A binder for this site has to cover exposed leucines and alanines while accommodating the glutamines and charged side chains among them. The site is a mostly helical surface on a STAS domain-containing protein from Sphingomonadaceae, and the binder is a 93-residue minibinder. All structures and binding effects described here are computed predictions, and none has been measured in a laboratory.

Target sequence: MTSITLPERCDRAAAEALLPEMLAALGSGPLEIDARECRQIGQAMLQLLVSARQTGDGAVILPSDALSEAAALTGLADELFSGVLA

Starting binder: NFEDLFSEKELEEIINGKPLSKEKIEEVYEIIKNEGKKKLGIDLSEKGKKNVKKAFDVVKSDYHALIKEKGLLKKKSAKYVVKPVFLEIFAPQ

Folding the sequences together gives this model.
Amino acid sequence: MTSITLPERCDRAAAEALLPEMLAALGSGPLEIDARECRQIGQAMLQLLVSARQTGDGAVILPSDALSEAAALTGLADELFSGVLA
Amino acid sequence: NFEDLFSEKELEEIINGKPLSKEKIEEVYEIIKNEGKKKLGIDLSEKGKKNVKKAFDVVKSDYHALIKEKGLLKKKSAKYVVKPVFLEIFAPQ
């Protein structure tokens, strides 16, 4: 299990910085994305998170309030969180 | 709802480069304005209409730069790649 922790501010710059690490992790088996520190998220990071869930074996995302709110606003809660293993 | 605004094929074409028509931009703005007021209590301004076009341009650009060119898997349903535009329209970061 590889784990990636998202920063408090998940803007486009954060998404760009994360991308190489995410690509490597998705190729290496199960991935956990820990977003519990996230307090602000933009569309670029949200797009990456959705794409990671759709790629390979997918990913398990641990949400923050900010991420959950963005998921509800965009209608992506199922895409981001369904099938989460405890 | 966002999904009622576009067919699946239409979303795939938009992601792959098809521009939004002026007519579609206005249709999207009116639907999202009404949904935003009804469900979220938000009154979109005239700036919201400009944000629709800009938000789709941003999502399309980001999809190509961050997802397609970097080898992330293209989604089976384009709506999941485009739906983050909703966040950009209501709460631009």

Each mutant is made from, and compared with, the reference, meaning the best design so far. The starting binder is the first reference.

Problem: What does Leu87→Phe, in the binder's fourth helix, do?

Solution: It gives a poorer predicted binder. Leu87 rests against target Gly42 and Ala70, and the mutant cannot be placed reliably. A rigid aromatic ring may fit this spot less well than leucine.

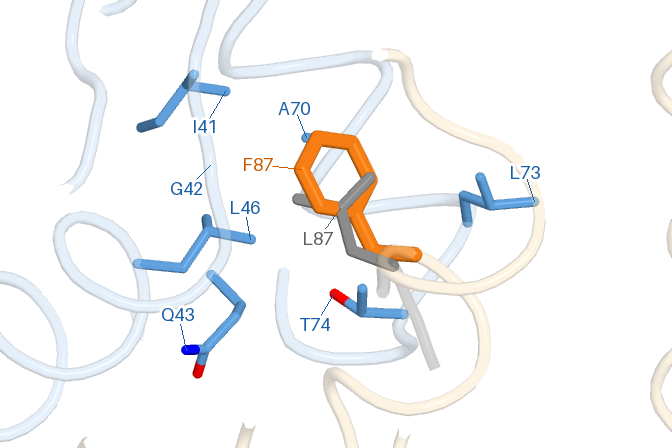
Leu87→Phe near target Gly42 and Ala70, with the old side chain gray, the new one orange and target residues blue. Only one of the repeated predictions is pictured each time, with dashes for its possible hydrogen bonds; the text counts only contacts that most of the models share.

Problem: How does Tyr80→Phe, in the same helix, fare?

Solution: Predicted binding is much weaker. Tyr80 lies against target Val50, Leu76 and Glu79 and hydrogen-bonds to Glu79. Phenylalanine lacks the hydroxyl for that bond, which may matter in this reference, though the mutant's pose is too uncertain to confirm it.

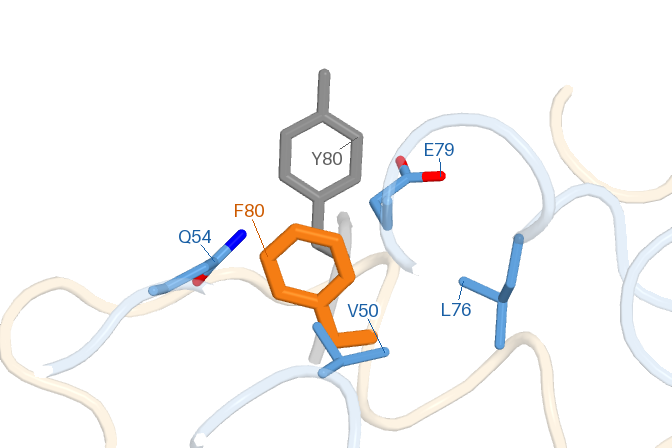
Tyr80→Phe beside target Val50, Leu76 and Glu79.

Problem: What follows from Lys83→Ile, one turn along the helix?

Solution: The mutant is expected to be a weaker binder. Lys83 hydrogen-bonds to the backbone of target Gly75 and touches target Leu76. Isoleucine's contacts are unresolved, but its short, nonpolar side chain cannot supply that bond.

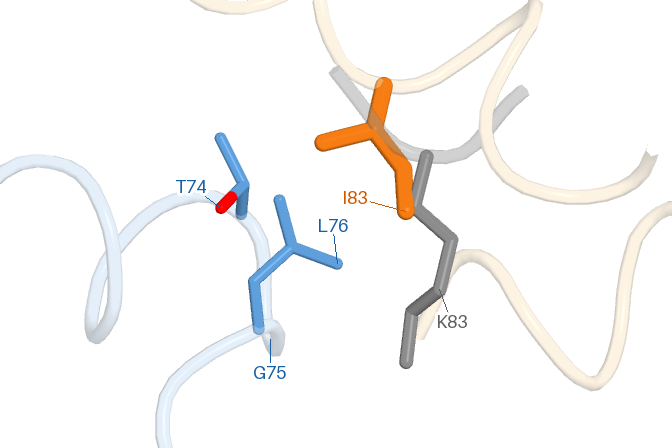
Lys83→Ile beside target Thr74, Gly75 and Leu76.

Problem: What happens when Leu87→Glu adds a negative charge to the binder?

Solution: Predicted binding is far weaker, and no dependable pose emerges. Putting a carboxylate against target Gly42 and Ala70 would probably strip it of water without offering a compensating charge.

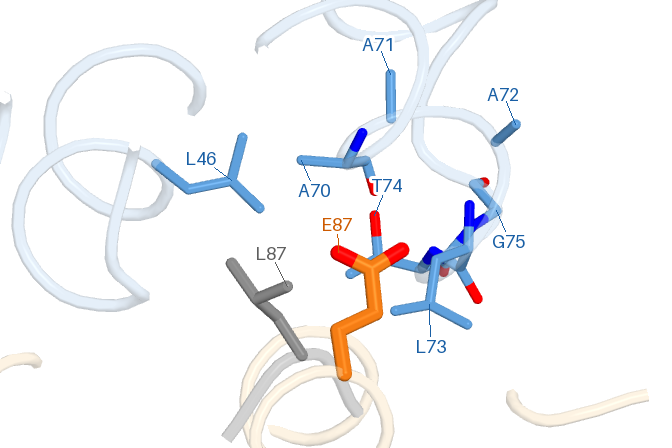
Leu87→Glu laid onto the reference pose, near target Leu46, Ala70 and Thr74.

Problem: How do Val59→Leu, in the binder's third helix, and Leu72→Gly, in the following loop, act together?

Solution: They make a much poorer predicted binder, with no reliable placement. Val59 touches target Gln43, and its backbone hydrogen-bonds to target Gln47, while Leu72 covers target Leu23 and Ser51. Glycine removes that side chain and may loosen the loop, but either edit could be responsible.

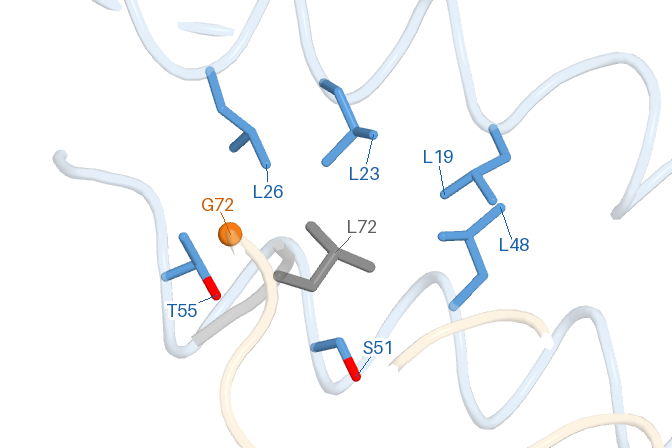
Leu72→Gly near target Leu23 and Ser51.

Problem: What does shortening a binder side chain with Leu87→Ala do?

Solution: This mutant is expected to be a far weaker binder. Its pose is uncertain, but a lone methyl group probably leaves unfilled the space that leucine occupies beside target Gly42 and Ala70.

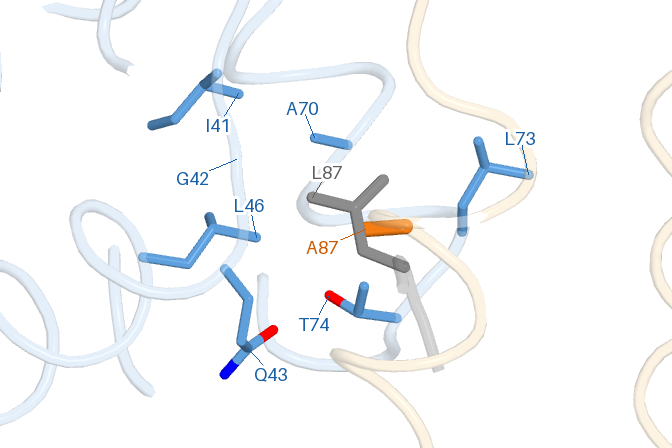
Leu87→Ala near target Gly42, Leu46 and Ala70.

Problem: How does Ile67→Leu, in the binder's third helix, compare?

Solution: Predicted binding is weaker. Ile67 sits against target Gln47 and Ser51, and leucine has no trustworthy placement. The two are isomers, so the difference presumably lies in where the side chain branches.

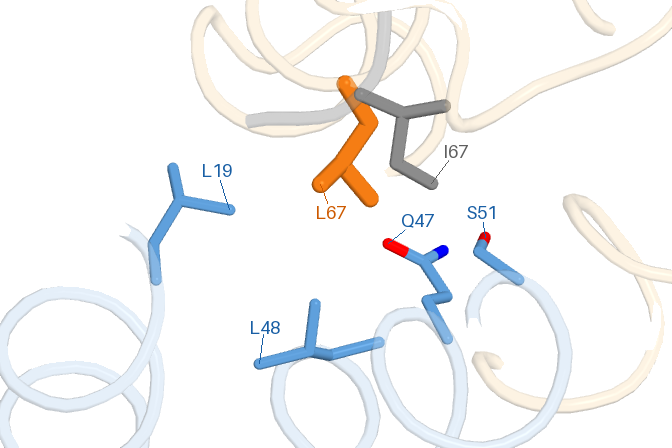
Ile67→Leu beside target Gln47, Leu48 and Ser51.

Problem: What comes of pairing the binder edits Val59→Ile and Tyr80→Ile?

Solution: The pair yields a far poorer predicted binder. One edit adds bulk beside target Gln43, and the other removes the ring and hydroxyl that meet target Glu79. The new contacts are unknown, and the two effects cannot be separated.

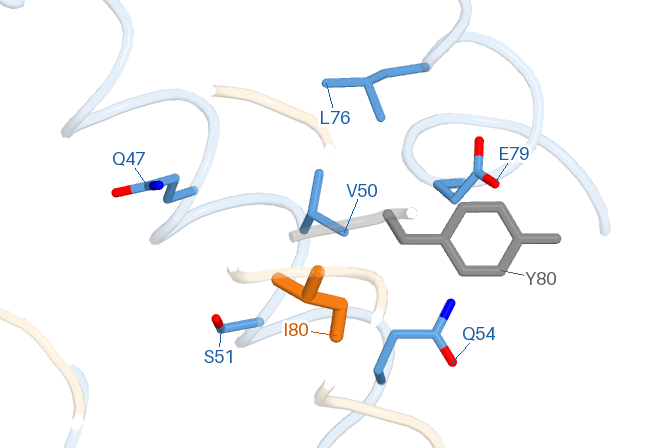
Tyr80→Ile near target Val50, Leu76 and Glu79.

Problem: What about Asp62→Asn in the binder's third helix, with Leu73→Ile in its loop?

Solution: Predicted binding is much weaker, with no settled pose. Asp62 forms a salt bridge with target Arg12 and a hydrogen bond with target Gln43, whereas binder Leu73 only grazes target Gln54 and Thr55. Losing the charge is a plausible cause, although it is not tested alone.

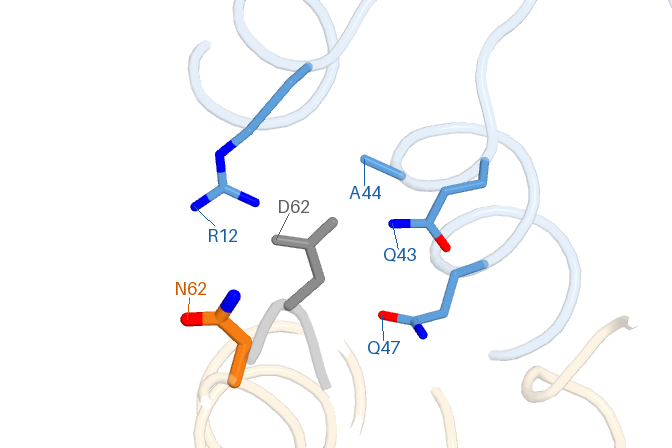
Asp62→Asn laid onto the reference pose, near target Arg12 and Gln43.

Problem: How does the binder respond to a positive charge from Leu87→Arg?

Solution: It becomes a much poorer predicted binder and cannot be placed with confidence. Taken with phenylalanine, glutamate and alanine, this suggests that the patch at target Gly42 and Ala70 prefers a medium-sized aliphatic side chain.

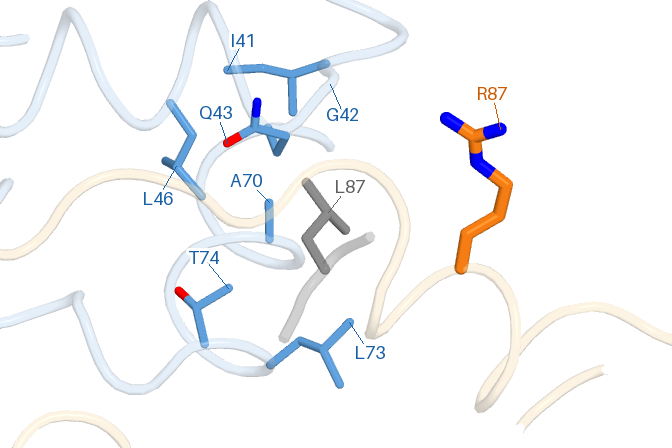
Leu87→Arg laid onto the reference pose, near target Gly42 and Ala70.

Problem: What is the effect of Leu72→Val in the binder's loop?

Solution: A weaker binder is expected. Valine is still nonpolar but is shorter, and it may not reach target Leu23 and Ser51 as leucine does. Its own contacts remain uncertain.

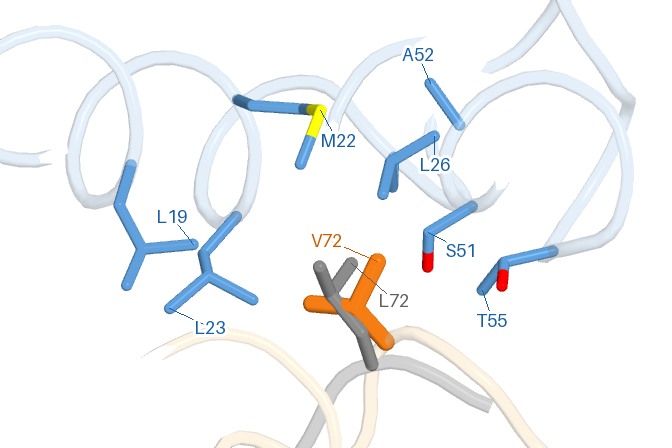
Leu72→Val near target Leu23, Leu26 and Ser51.

Problem: What does Lys76→Leu, farther along that loop, do?

Solution: Predicted binding is far stronger, and this mutant becomes the reference. Lys76 has no lasting contact with the target, whereas leucine settles against target Gln47, Val50 and Ser51. It probably helps by burying surface that a flexible, charged lysine leaves open. Among other shifts, binder Leu66 moves from target Leu19 to Glu16, and binder Leu73 picks up target Leu19.

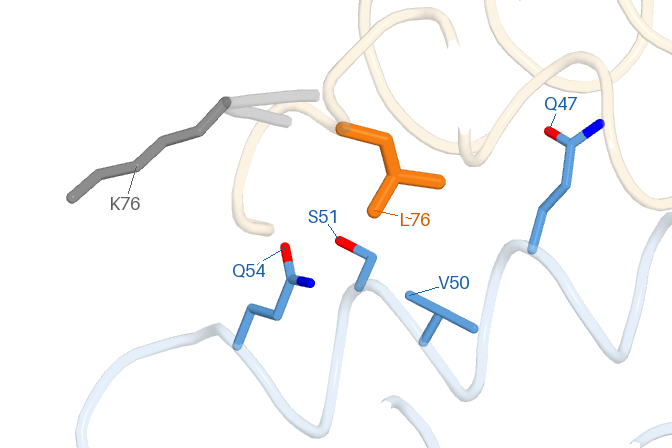
Lys76→Leu near target Gln47, Val50 and Ser51, with the old binder laid onto the new pose.

Problem: With binder Leu76 carried forward, how does Val59→Phe fare?

Solution: The result is a much poorer predicted binder with an unresolved pose. The ring may crowd target Gln43 and Gln47, where the binder's backbone comes close enough to hydrogen-bond. That fits the earlier, paired enlargements of Val59.

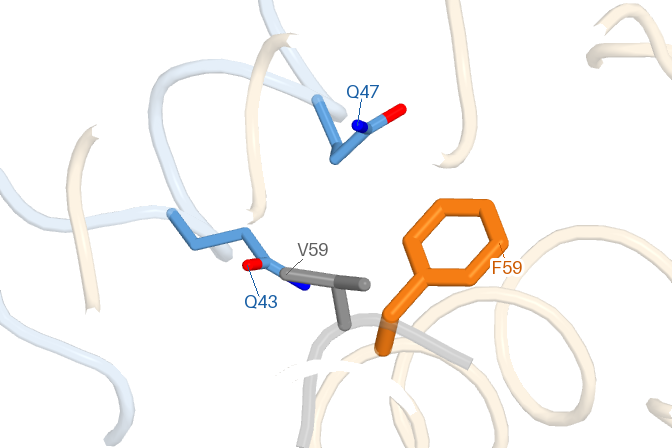
Val59→Phe beside target Gln43 and Gln47.

Problem: What results from Ser61→Arg in the binder's third helix plus Pro84→Leu in its fourth?

Solution: The mutant is a better predicted binder, so both edits enter the reference. Pro84 touches target Gln43 and Leu76, while leucine touches target Gln43 and Gln47 and restores a backbone NH that may steady the helix. Ser61 has no regular partner, whereas Arg61 lies against target Arg12 despite their like charges. Elsewhere, binder Ile67 loses contact with target Gln47 and Ser51. Neither edit can be credited alone.

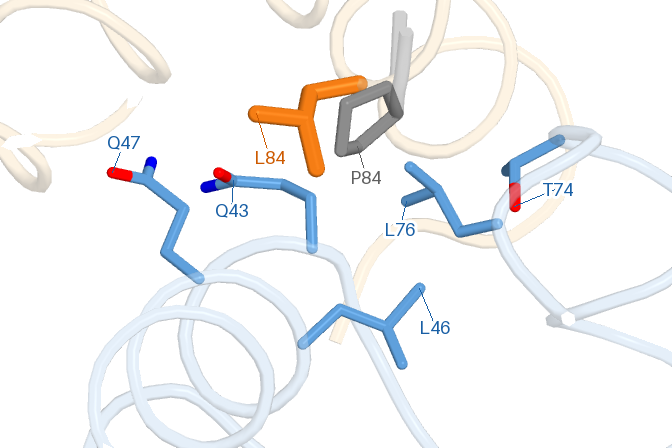
Pro84→Leu near target Gln43, Gln47 and Leu76.

Problem: How do Tyr80→Arg and Lys83→Arg act together in the binder's fourth helix?

Solution: Predicted binding is weaker. Arg80 makes a salt bridge with target Glu79 but gives up tyrosine's contact with target Leu76. Arg83 also leaves target Leu76, touching target Thr74 and Gly75 and hydrogen-bonding to the Thr74 backbone. The new polar contacts may not repay the uncovering of that leucine.

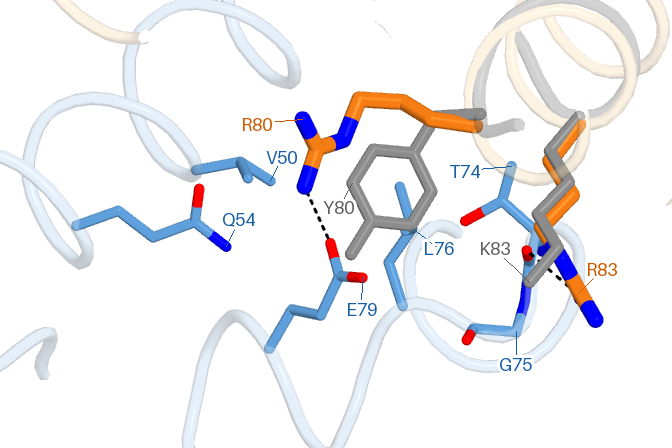
Tyr80→Arg and Lys83→Arg near target Thr74, Leu76 and Glu79.

Problem: What does the single binder edit Tyr80→Thr do?

Solution: It is expected to give a stronger binder, which becomes the reference. Threonine keeps contact with target Leu76 but drops the hydrogen bond to target Glu79, so that bond is dispensable here. Binder Leu84 gains target Leu46 and Leu76, and binder Ile67 regains target Gln47. A smaller neighbour may let Leu84 settle closer, an option absent when phenylalanine and isoleucine are tried alongside Pro84.

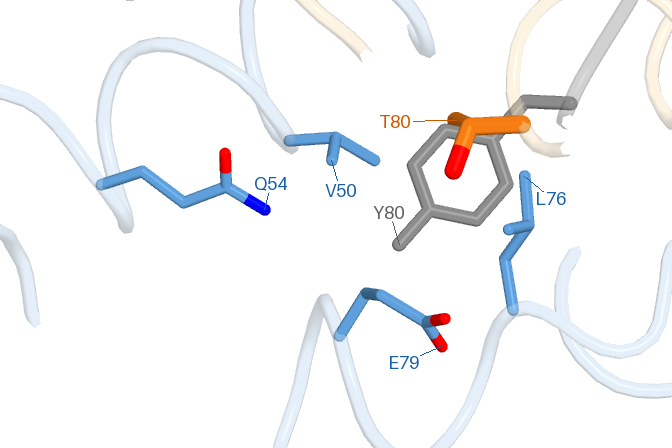
Tyr80→Thr near target Val50, Leu76 and Glu79.

Problem: What follows from Asn51→Asp and Tyr63→Arg, both in the binder's third helix?

Solution: Together they make a poorer predicted binder. Position 51 has no steady target contact either way, and position 63 keeps its backbone hydrogen bond to target Gln47. Binder Thr80 loses target Leu76, and binder Lys83 trades its bond to target Gly75 for a salt bridge with target Glu79. These indirect shifts offer no clear explanation.

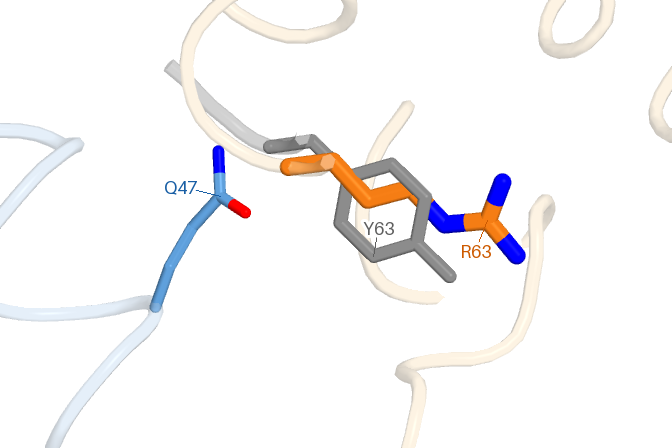
Tyr63→Arg beside target Gln47.

Problem: How does Ile31→Phe, in the binder's second helix, fare?

Solution: Predicted binding is weaker. Neither side chain has a steady target contact, yet binder Leu87 loses target Ala70 and binder Gln93 loses target Ile41. The larger ring may disturb the binder's own packing.

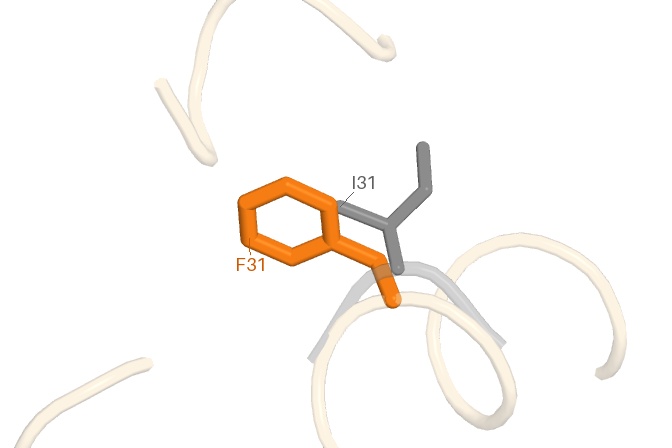
Ile31→Phe, with no target residue close enough to be drawn.

The best design overall carries Ser61→Arg, Lys76→Leu, Tyr80→Thr and Pro84→Leu. It is a far better predicted binder than the start, and its interface is modelled with confidence.

Final binder: NFEDLFSEKELEEIINGKPLSKEKIEEVYEIIKNEGKKKLGIDLSEKGKKNVKKAFDVVKRDYHALIKEKGLLKKLSAKTVVKLVFLEIFAPQ

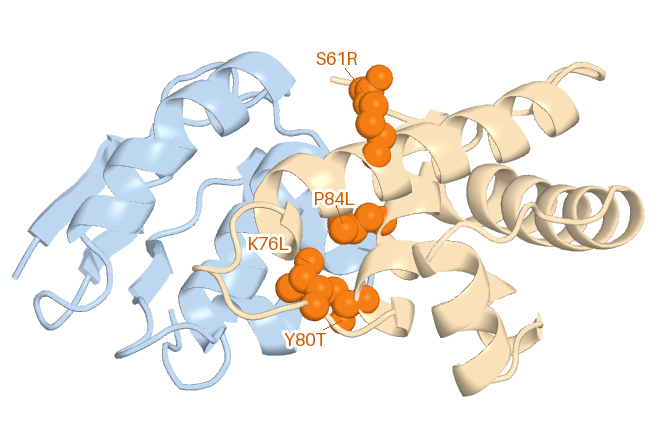
The final complex, with the target pale blue, the binder pale orange and side chains that differ from the start as orange spheres.

For this target, the predictions favor well-fitted aliphatic side chains. The clearest cases are binder Leu76 against target Gln47, Val50 and Ser51, and binder Leu87 against target Gly42 and Ala70. Binder Leu72 is preferred to valine, and binder Ile67 to leucine. Binder Leu84, introduced together with Arg61, shares the covering of target Leu76 with a small threonine at binder position 80.

Around this packing, the favored design keeps binder Asp62 paired with target Arg12, binder Lys83 bonded to the backbone of target Gly75, and the backbone of binder residues 59 and 63 bonded to target Gln47. The predictions argue against enlarging binder Val59, shortening binder Leu72, or putting a charged, tiny or aromatic side chain at binder position 87. They also discourage trading coverage of target Leu76 for salt bridges, and adding bulk at binder position 31, even though it lies away from the interface.